Tuning a nanobody against a bacterial plasmid stabilization protein

The target was a bacterial plasmid stabilization protein: MILARTERFKKEFTRLPLSLKGRAEKQLALLLQNPAHPSLHVEKMRGYPDIWEGRIAEGYRFTFQITGTAYLLRRIGTHDILKRP

The starting binder was a nanobody: QVQLVESGGGLVQAGDSLRVSCAGSGFTFSPDSVGWFRQAPGKEREFVASILFESLKYYADSVRGRFTISRDNAESMMYLQMNSLKPEDTAVYYCAAAQGISLDIPYGGYYDYWGQGTQVTVSS

Predicted complex (target, then binder):
């Protein structure tokens, strides 16, 4: 599996608090290593076929799609992103 | 079209330091992953160091504590600071880059772009 990032994801990542960028990178690498890891809290989003949610930290989430060989990272930020994942 | 060009190699003595650089060019160059590999004569190419994303760094055991990888995205540059050099560090050093992130770090097979290499020779 490979992580691919949308341009929107890259922009939102840059806007994260500096203190969370390192943790975000480790959580995204953990998605590649073990998508079932409990700290990720990976869940399929109700009402959005093929979109999944995961956890960076308290109050911070990311969304992604699973394509054949890639996790396509869509959004990252506060859990407000879940309104439009 | 993306090109990677290494520079800064040379002949040094054991115990010396050396910094090699990698310049990326082409259209808008913004790789998700960057890395350094090396190949000594008669050996397979081996992993040295990588950065995933902006700051998540990995090092081969043989260089951990002596080498430091860094990148400057604004200048499309990647660097490898090599301290406490040993004769066994003698190799051609290659920079590499990819769009996308993989944990298959010891292999170079997922990197899309490679430089031509720069020779580092460490004499005893």
């Amino acid at each position: 599996m490979i992580l691919a990032r949308t341009e929107r994801f890259k922009k939102e990542f840059t806007r994260l608090p500096l203190s969370l960028k390192g943790r975000a990178e480790k959580q995204l690498a953990l998605l590649l290593q073990n998508p079932a890891h409990p700290s990720l809290h990976v869940e399929k989003m109700r009402g959005y076929p093929d979109i999944w949610e995961g956890r960076i930290a308290e109050g911070y989430r990311f969304t992604f799609q699973i394509t054949g060989t890639a996790y396509l990272l869509r959004r990252i930020g506060t859990h407000d992103i879940l309104k439009r994942p | 079209q993306v090109q990677l060009v290494e520079s800064g190699g040379g002949l040094v003595q054991a115990g010396d330091s050396l910094r090699v650089s990698c310049a990326g060019s082409g259209f808008t160059f913004s790789p998700d992953s960057v890395g350094w590999f090396r190949q000594a004569p008669g050996k397979e190419r081996e992993f040295v160091a990588s950065i995933l994303f902006e700051s998540l760094k990995y090092y081969a055991d043989s260089v951990r504590g002596r080498f430091t990888i860094s990148r400057d995205n604004a200048e499309s540059m990647m660097y490898l600071q090599m301290n406490s050099l040993k004769p066994e560090d003698t190799a051609v050093y290659y920079c590499a880059a990819a769009q996308g992130i993989s944990l298959d770090i010891p292999y170079g097979g997922y990197y899309d772009y490679w430089g031509q290499g720069t020779q580092v020779t460490v004499s005893s």

The site combined the target's N-terminal strand, I2 to R5, with helical residues including K10, F13, E25, K26, L28, L32 and Q33. The nanobody met it with D32 in CDR1, F53 to L56 in CDR2, and I101 and L103 in CDR3, numbered sequentially along the chain.

All structures and binding changes here were predicted by computation, and none was measured. Each candidate carried mutations in the nanobody and was compared with the reference, the best design up to that point.

The first candidate, I101V, shortened a residue that lay against target L3 and L32 and shared a backbone hydrogen bond with L3. It scored level with the reference and was not kept. Valine retained the hydrogen bond and the L32 contact but lost the packing against L3, while binder E54 gained contact with target F13. The extra methyl group seemed dispensable.

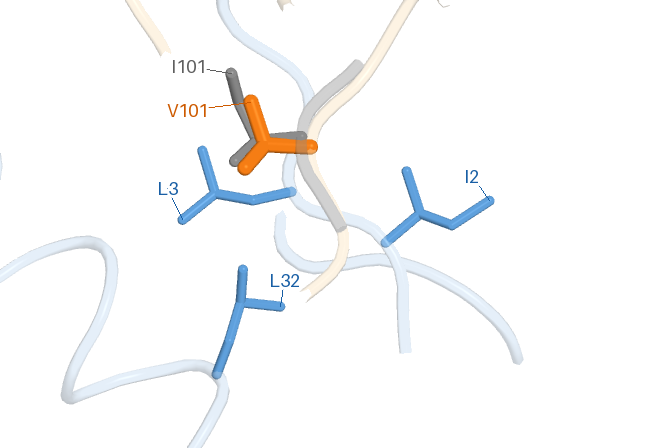
I101V beside target I2, L3 and L32, with the old side chain gray, the new one orange and target residues blue. Dashes in these pictures mark polar contacts in a single prediction; the discussion ignores those that don't recur across predictions.

D32Y and F53K came together. D32 had formed salt bridges with target R5 and K10, and F53 had nestled among L3, R5, E25 and L28. The modelled interface deteriorated sharply, and the nanobody could not be placed reliably. Losing an acid and adding a positive charge near R5 could both have contributed.

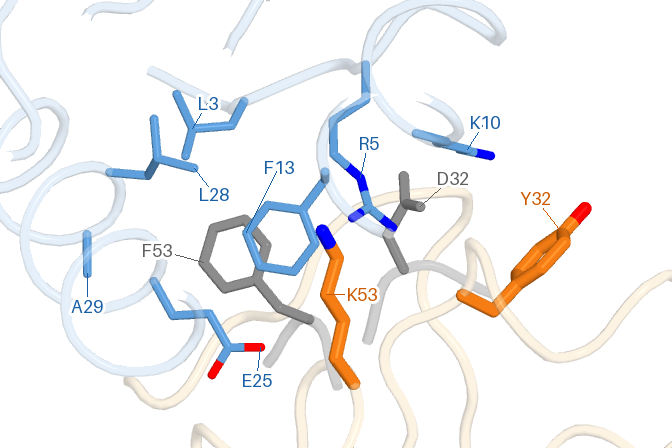
F53K and D32Y laid onto the earlier pose, near target L3, R5, K10, E25 and L28.

F53I replaced the same ring, while L103W enlarged a leucine resting on target L32 and Q33. This candidate scored far below the reference, with no dependable binding geometry. Isoleucine may have filled the ring's space poorly, or tryptophan may have crowded the helix.

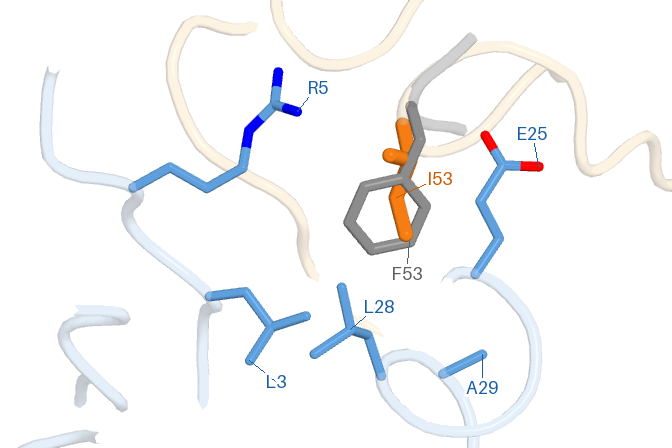
F53I among target L3, R5, E25 and L28.

I101M put a longer, unbranched side chain where isoleucine had touched target L3 and L32. The modelled interface deteriorated and the pose became uncertain. Isoleucine and valine both branch next to the backbone and favor extended conformations, which may have supported the pairing with L3.

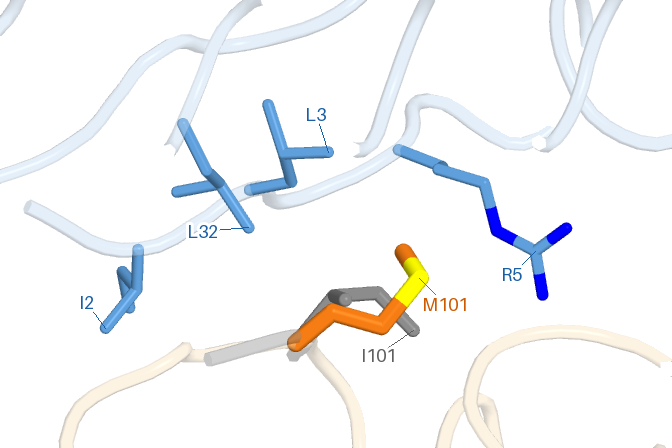
I101M near target I2, L3, R5 and L32.

G100V added a side chain where glycine had only grazed target I2 and L3. The modelled interface improved, making this the new reference. Valine settled against I2, and binder E54 picked up target F13. Covering a hydrophobic part of the strand was the likely benefit, perhaps along with a stiffer loop.

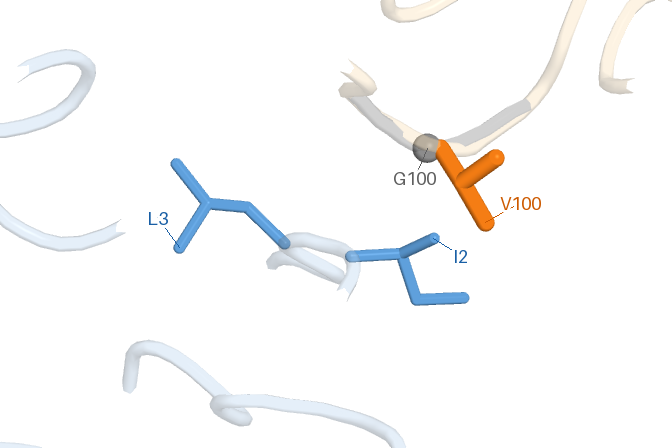
G100V beside target I2 and L3.

L52R changed a residue at the fringe of target E25, and F53V removed the ring lying between L3, R5, E25 and L28. The pair scored far below the reference and gave no clear pose. Valine was plausibly too small, although the arginine's effect could not be separated.

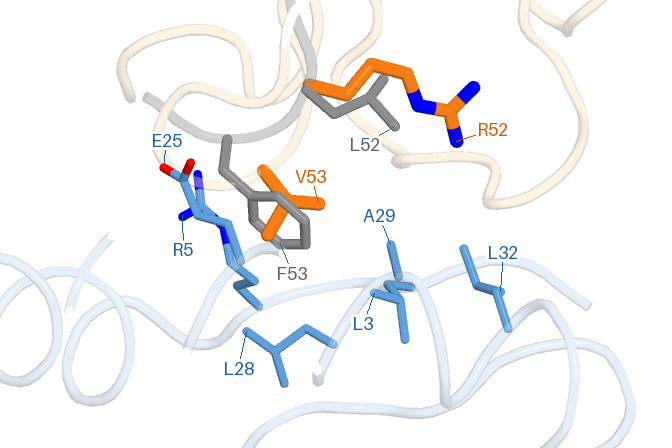
F53V and L52R laid onto the earlier pose, near target L3, R5, E25 and L28.

D32Y was then tried alone, replacing the acid paired with target R5 and K10. It scored below the reference. Tyrosine merely brushed R5, the salt bridges vanished, and binder F53 also lost its contact with R5. The aspartate may therefore have both complemented the arginine's charge and held it against the ring.

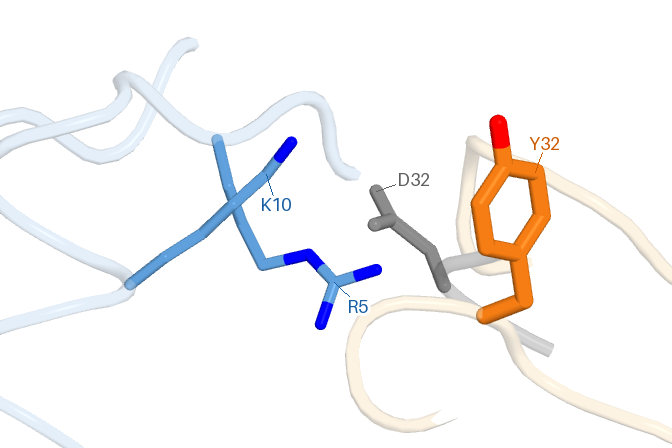
D32Y with target R5 and K10.

The next candidate combined E54I, V100W and S102W. E54 had touched target F13 and made a backbone hydrogen bond to E25, despite their like charges. V100 had rested on I2, and S102 had skimmed I2 and L32. The modelled interface deteriorated badly, leaving no trustworthy pose. Two bulky tryptophans may have outweighed any relief of charge repulsion.

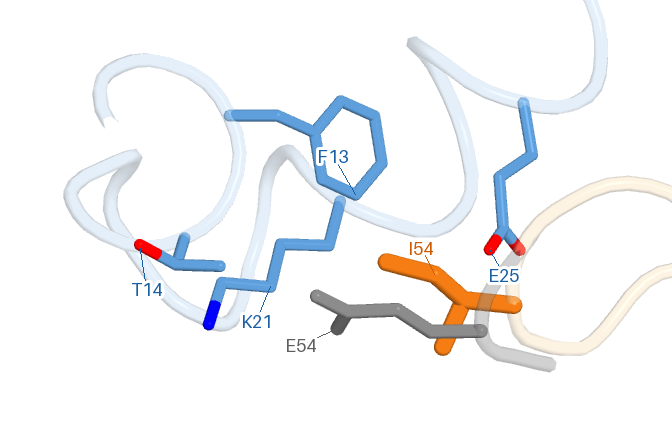
E54I near target F13, T14, K21 and E25.

L56I, V100G and Y110E followed. L56 had lain against target E25 and formed a backbone hydrogen bond to it, while V100 and Y110 had both contacted I2. The result fell far below the reference, with its placement unresolved. Stripping the hydrophobic cover from I2 was one plausible cause.

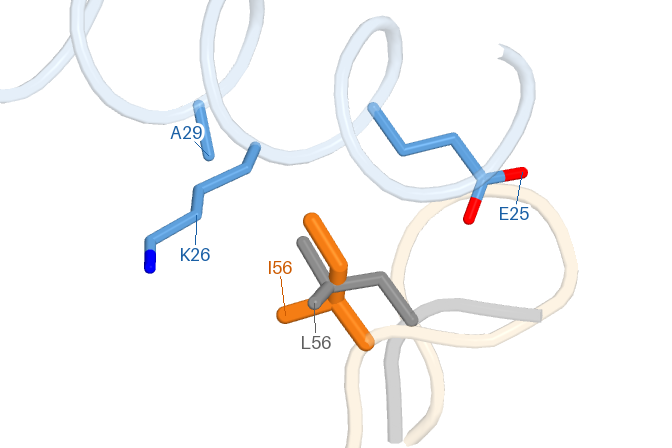
L56I beside target E25, K26 and A29.

F29S and Y107E changed residues with no lasting target contact, and I101V accompanied them at the position paired with and resting on target L3. This candidate scored above the reference and replaced it. S29 formed a hydrogen bond to target K10, V101 kept its backbone bond while its side chain met L32, and E107 made no stable contact. The new hydrogen bond may have helped, but no single mutation could be credited.

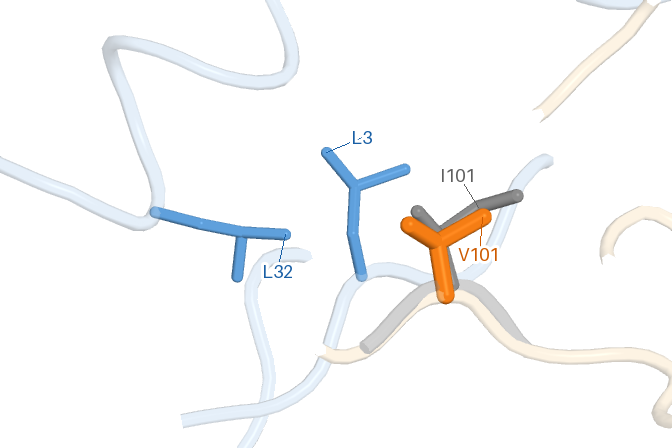
I101V with target L3 and L32.

D32N, F53S and Y58F altered the acid bridging target R5 and K10, the ring beside L3 and L28, and a tyrosine lightly touching A29. A large deterioration of the modelled interface followed, and no pose stood out. Giving up charge pairing and hydrophobic bulk together probably cost too much.

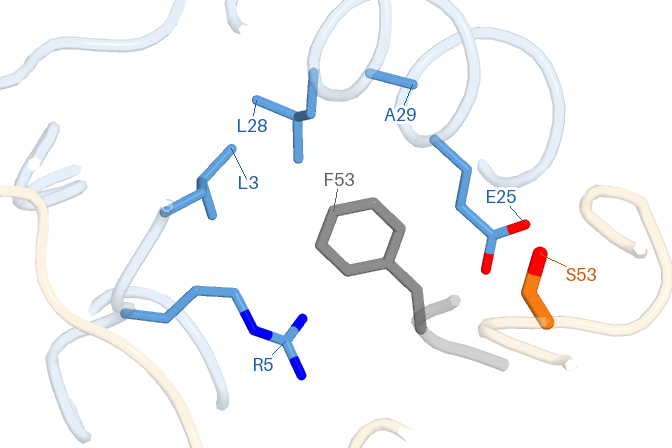
F53S laid onto the earlier pose, among target L3, R5, E25 and L28.

V101R replaced the valine that paired with target L3 and touched L32, while Y110I replaced a ring lying on I2. The candidate scored far below the reference and could not be positioned with confidence. Like methionine, arginine may have been too long and flexible at 101, with a charge to accommodate as well, though Y110I could have shared the blame.

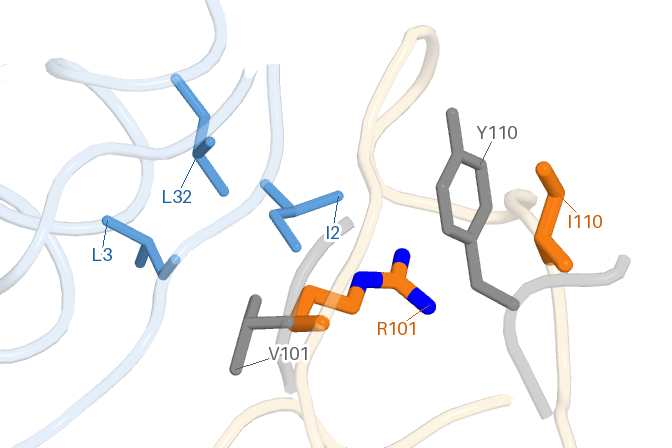
V101R and Y110I near target I2, L3 and L32.

V100G, on its own, removed the side chain covering target I2. The modelled interface deteriorated. Glycine managed only a glancing contact with L3, supporting the idea that valine earned its place by packing against the strand.

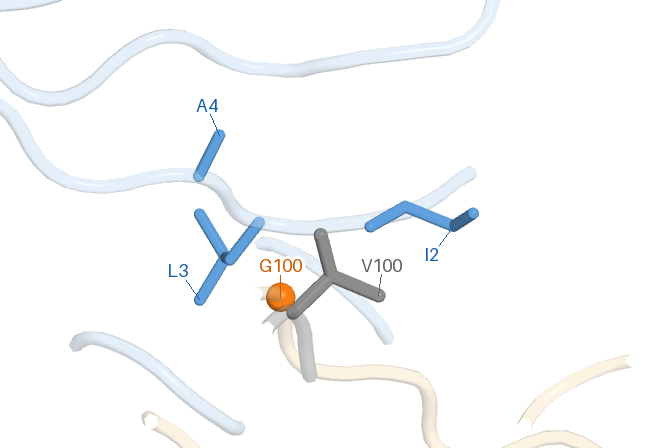
V100G beside target I2, L3 and A4.

S30Q lengthened a residue just within reach of target K10, and F53Q put an amide in place of the ring among L3, R5, E25 and L28. Together they scored far below the reference, without a reliable pose. As in the other candidates lacking F53, the missing aromatic surface was the likeliest cause.

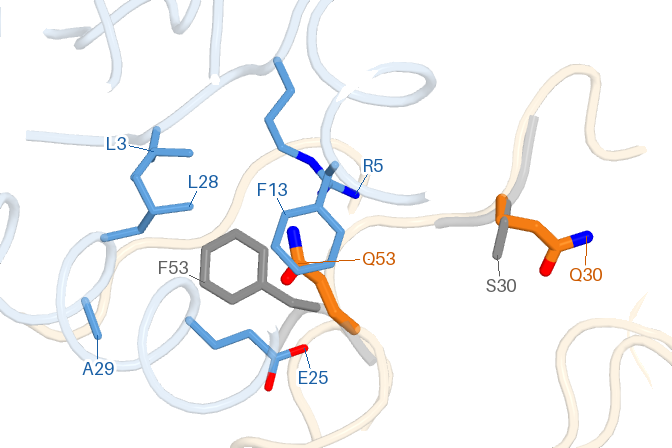
F53Q and S30Q laid onto the earlier pose, near target L3, R5, E25 and L28.

A98S and Q99L changed the start of CDR3, where A98 had no persistent contact and Q99 had only brushed target K10. The modelled interface improved, and both were carried forward. Neither new residue held a contact itself. Binder L56 gained target K26 and V100 gained A4, while S29 and D32 lost their bonds to K10 and L103 lost L32. The loops may have resettled, but these mixed changes did not clearly explain the gain.

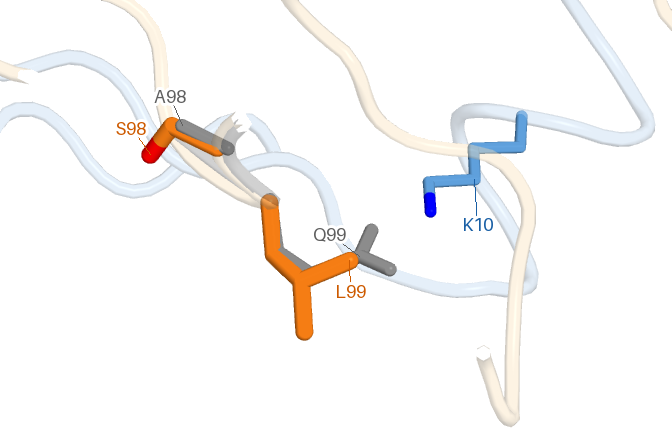
Q99L and A98S with target K10.

S30D placed an acid where serine had grazed target K10, and I105F changed a residue with no regular target partner. The modelled interface was essentially unchanged, so the reference stayed. D30 remained at the margin of K10 and F105 found no partner, which probably left little to gain.

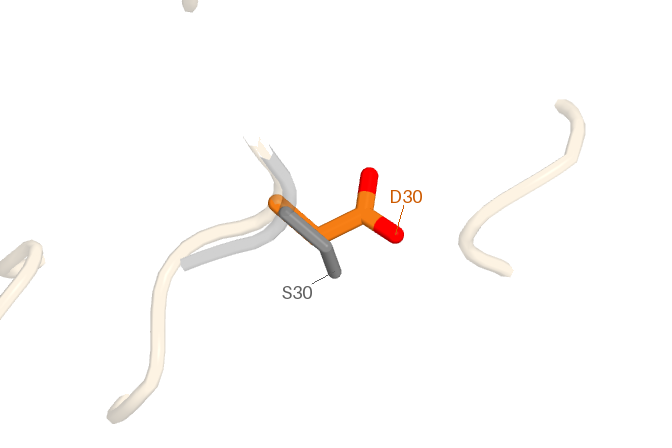
S30D, with no target residue close enough to be drawn.

S30D and I105F were also combined with P106S, at a proline that likewise lacked a stable contact. This scored about even with the reference and was not adopted. The mutated residues stayed peripheral. Binder D32 regained its salt bridge to target K10, L103 met L32 and Y110 met I2, but V100 lost A4 and V101 lost L32, so gains and losses may have cancelled.

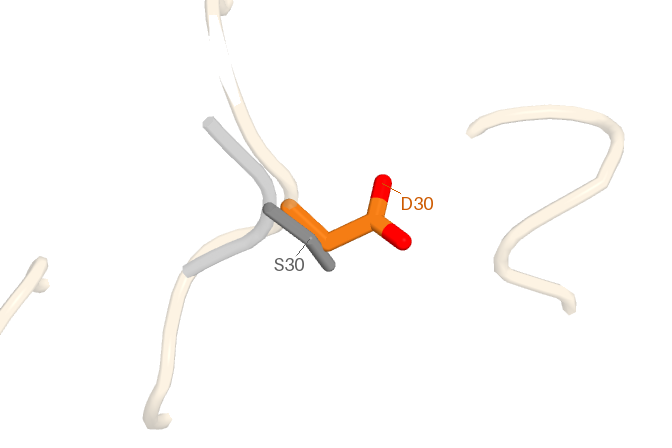
S30D in the candidate with P106S, with no target residue near enough to show.

The best design carried F29S, A98S, Q99L, G100V, I101V and Y107E. It scored far above the start, and its interface was predicted with moderate confidence.

Its sequence was: QVQLVESGGGLVQAGDSLRVSCAGSGFTSSPDSVGWFRQAPGKEREFVASILFESLKYYADSVRGRFTISRDNAESMMYLQMNSLKPEDTAVYYCAASLVVSLDIPEGGYYDYWGQGTQVTVSS

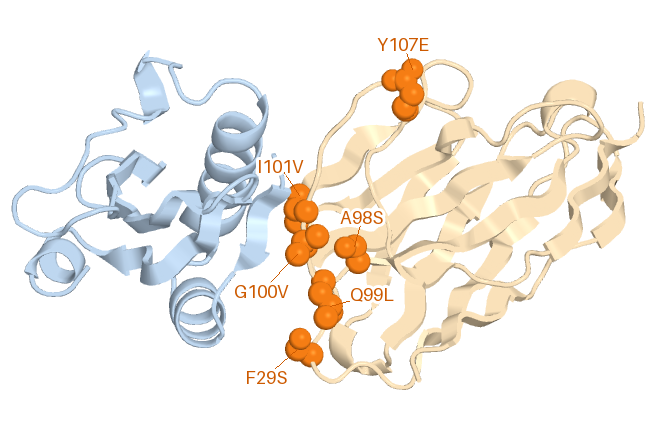
The whole final complex, with the target pale blue, the binder pale orange and side chains that differ from the start as orange spheres.

Against this target, the predictions favored compact hydrophobic residues along the N-terminal strand. Valine at binder position 100 covered target I2 and A4, and it beat glycine when tested alone in both directions. Position 101 suited valine or isoleucine, with its backbone bonded to target L3 and its side chain near L32. Nearby, binder L103 rested on target Q33.

The predictions also favored aspartate at 32 facing target R5, and phenylalanine at 53 among L3, R5, E25 and L28. Every candidate that replaced F53 scored far lower, although each carried other mutations too. Binder residues 54 to 56 kept their hydrogen bonds to target E25 in the best design, but their side chains were never tested singly. The changes to avoid, as modelled, were removing the acid at 32, trading the ring at 53 for an aliphatic or polar residue, leaving target I2 uncovered, and putting a long, flexible side chain at 101.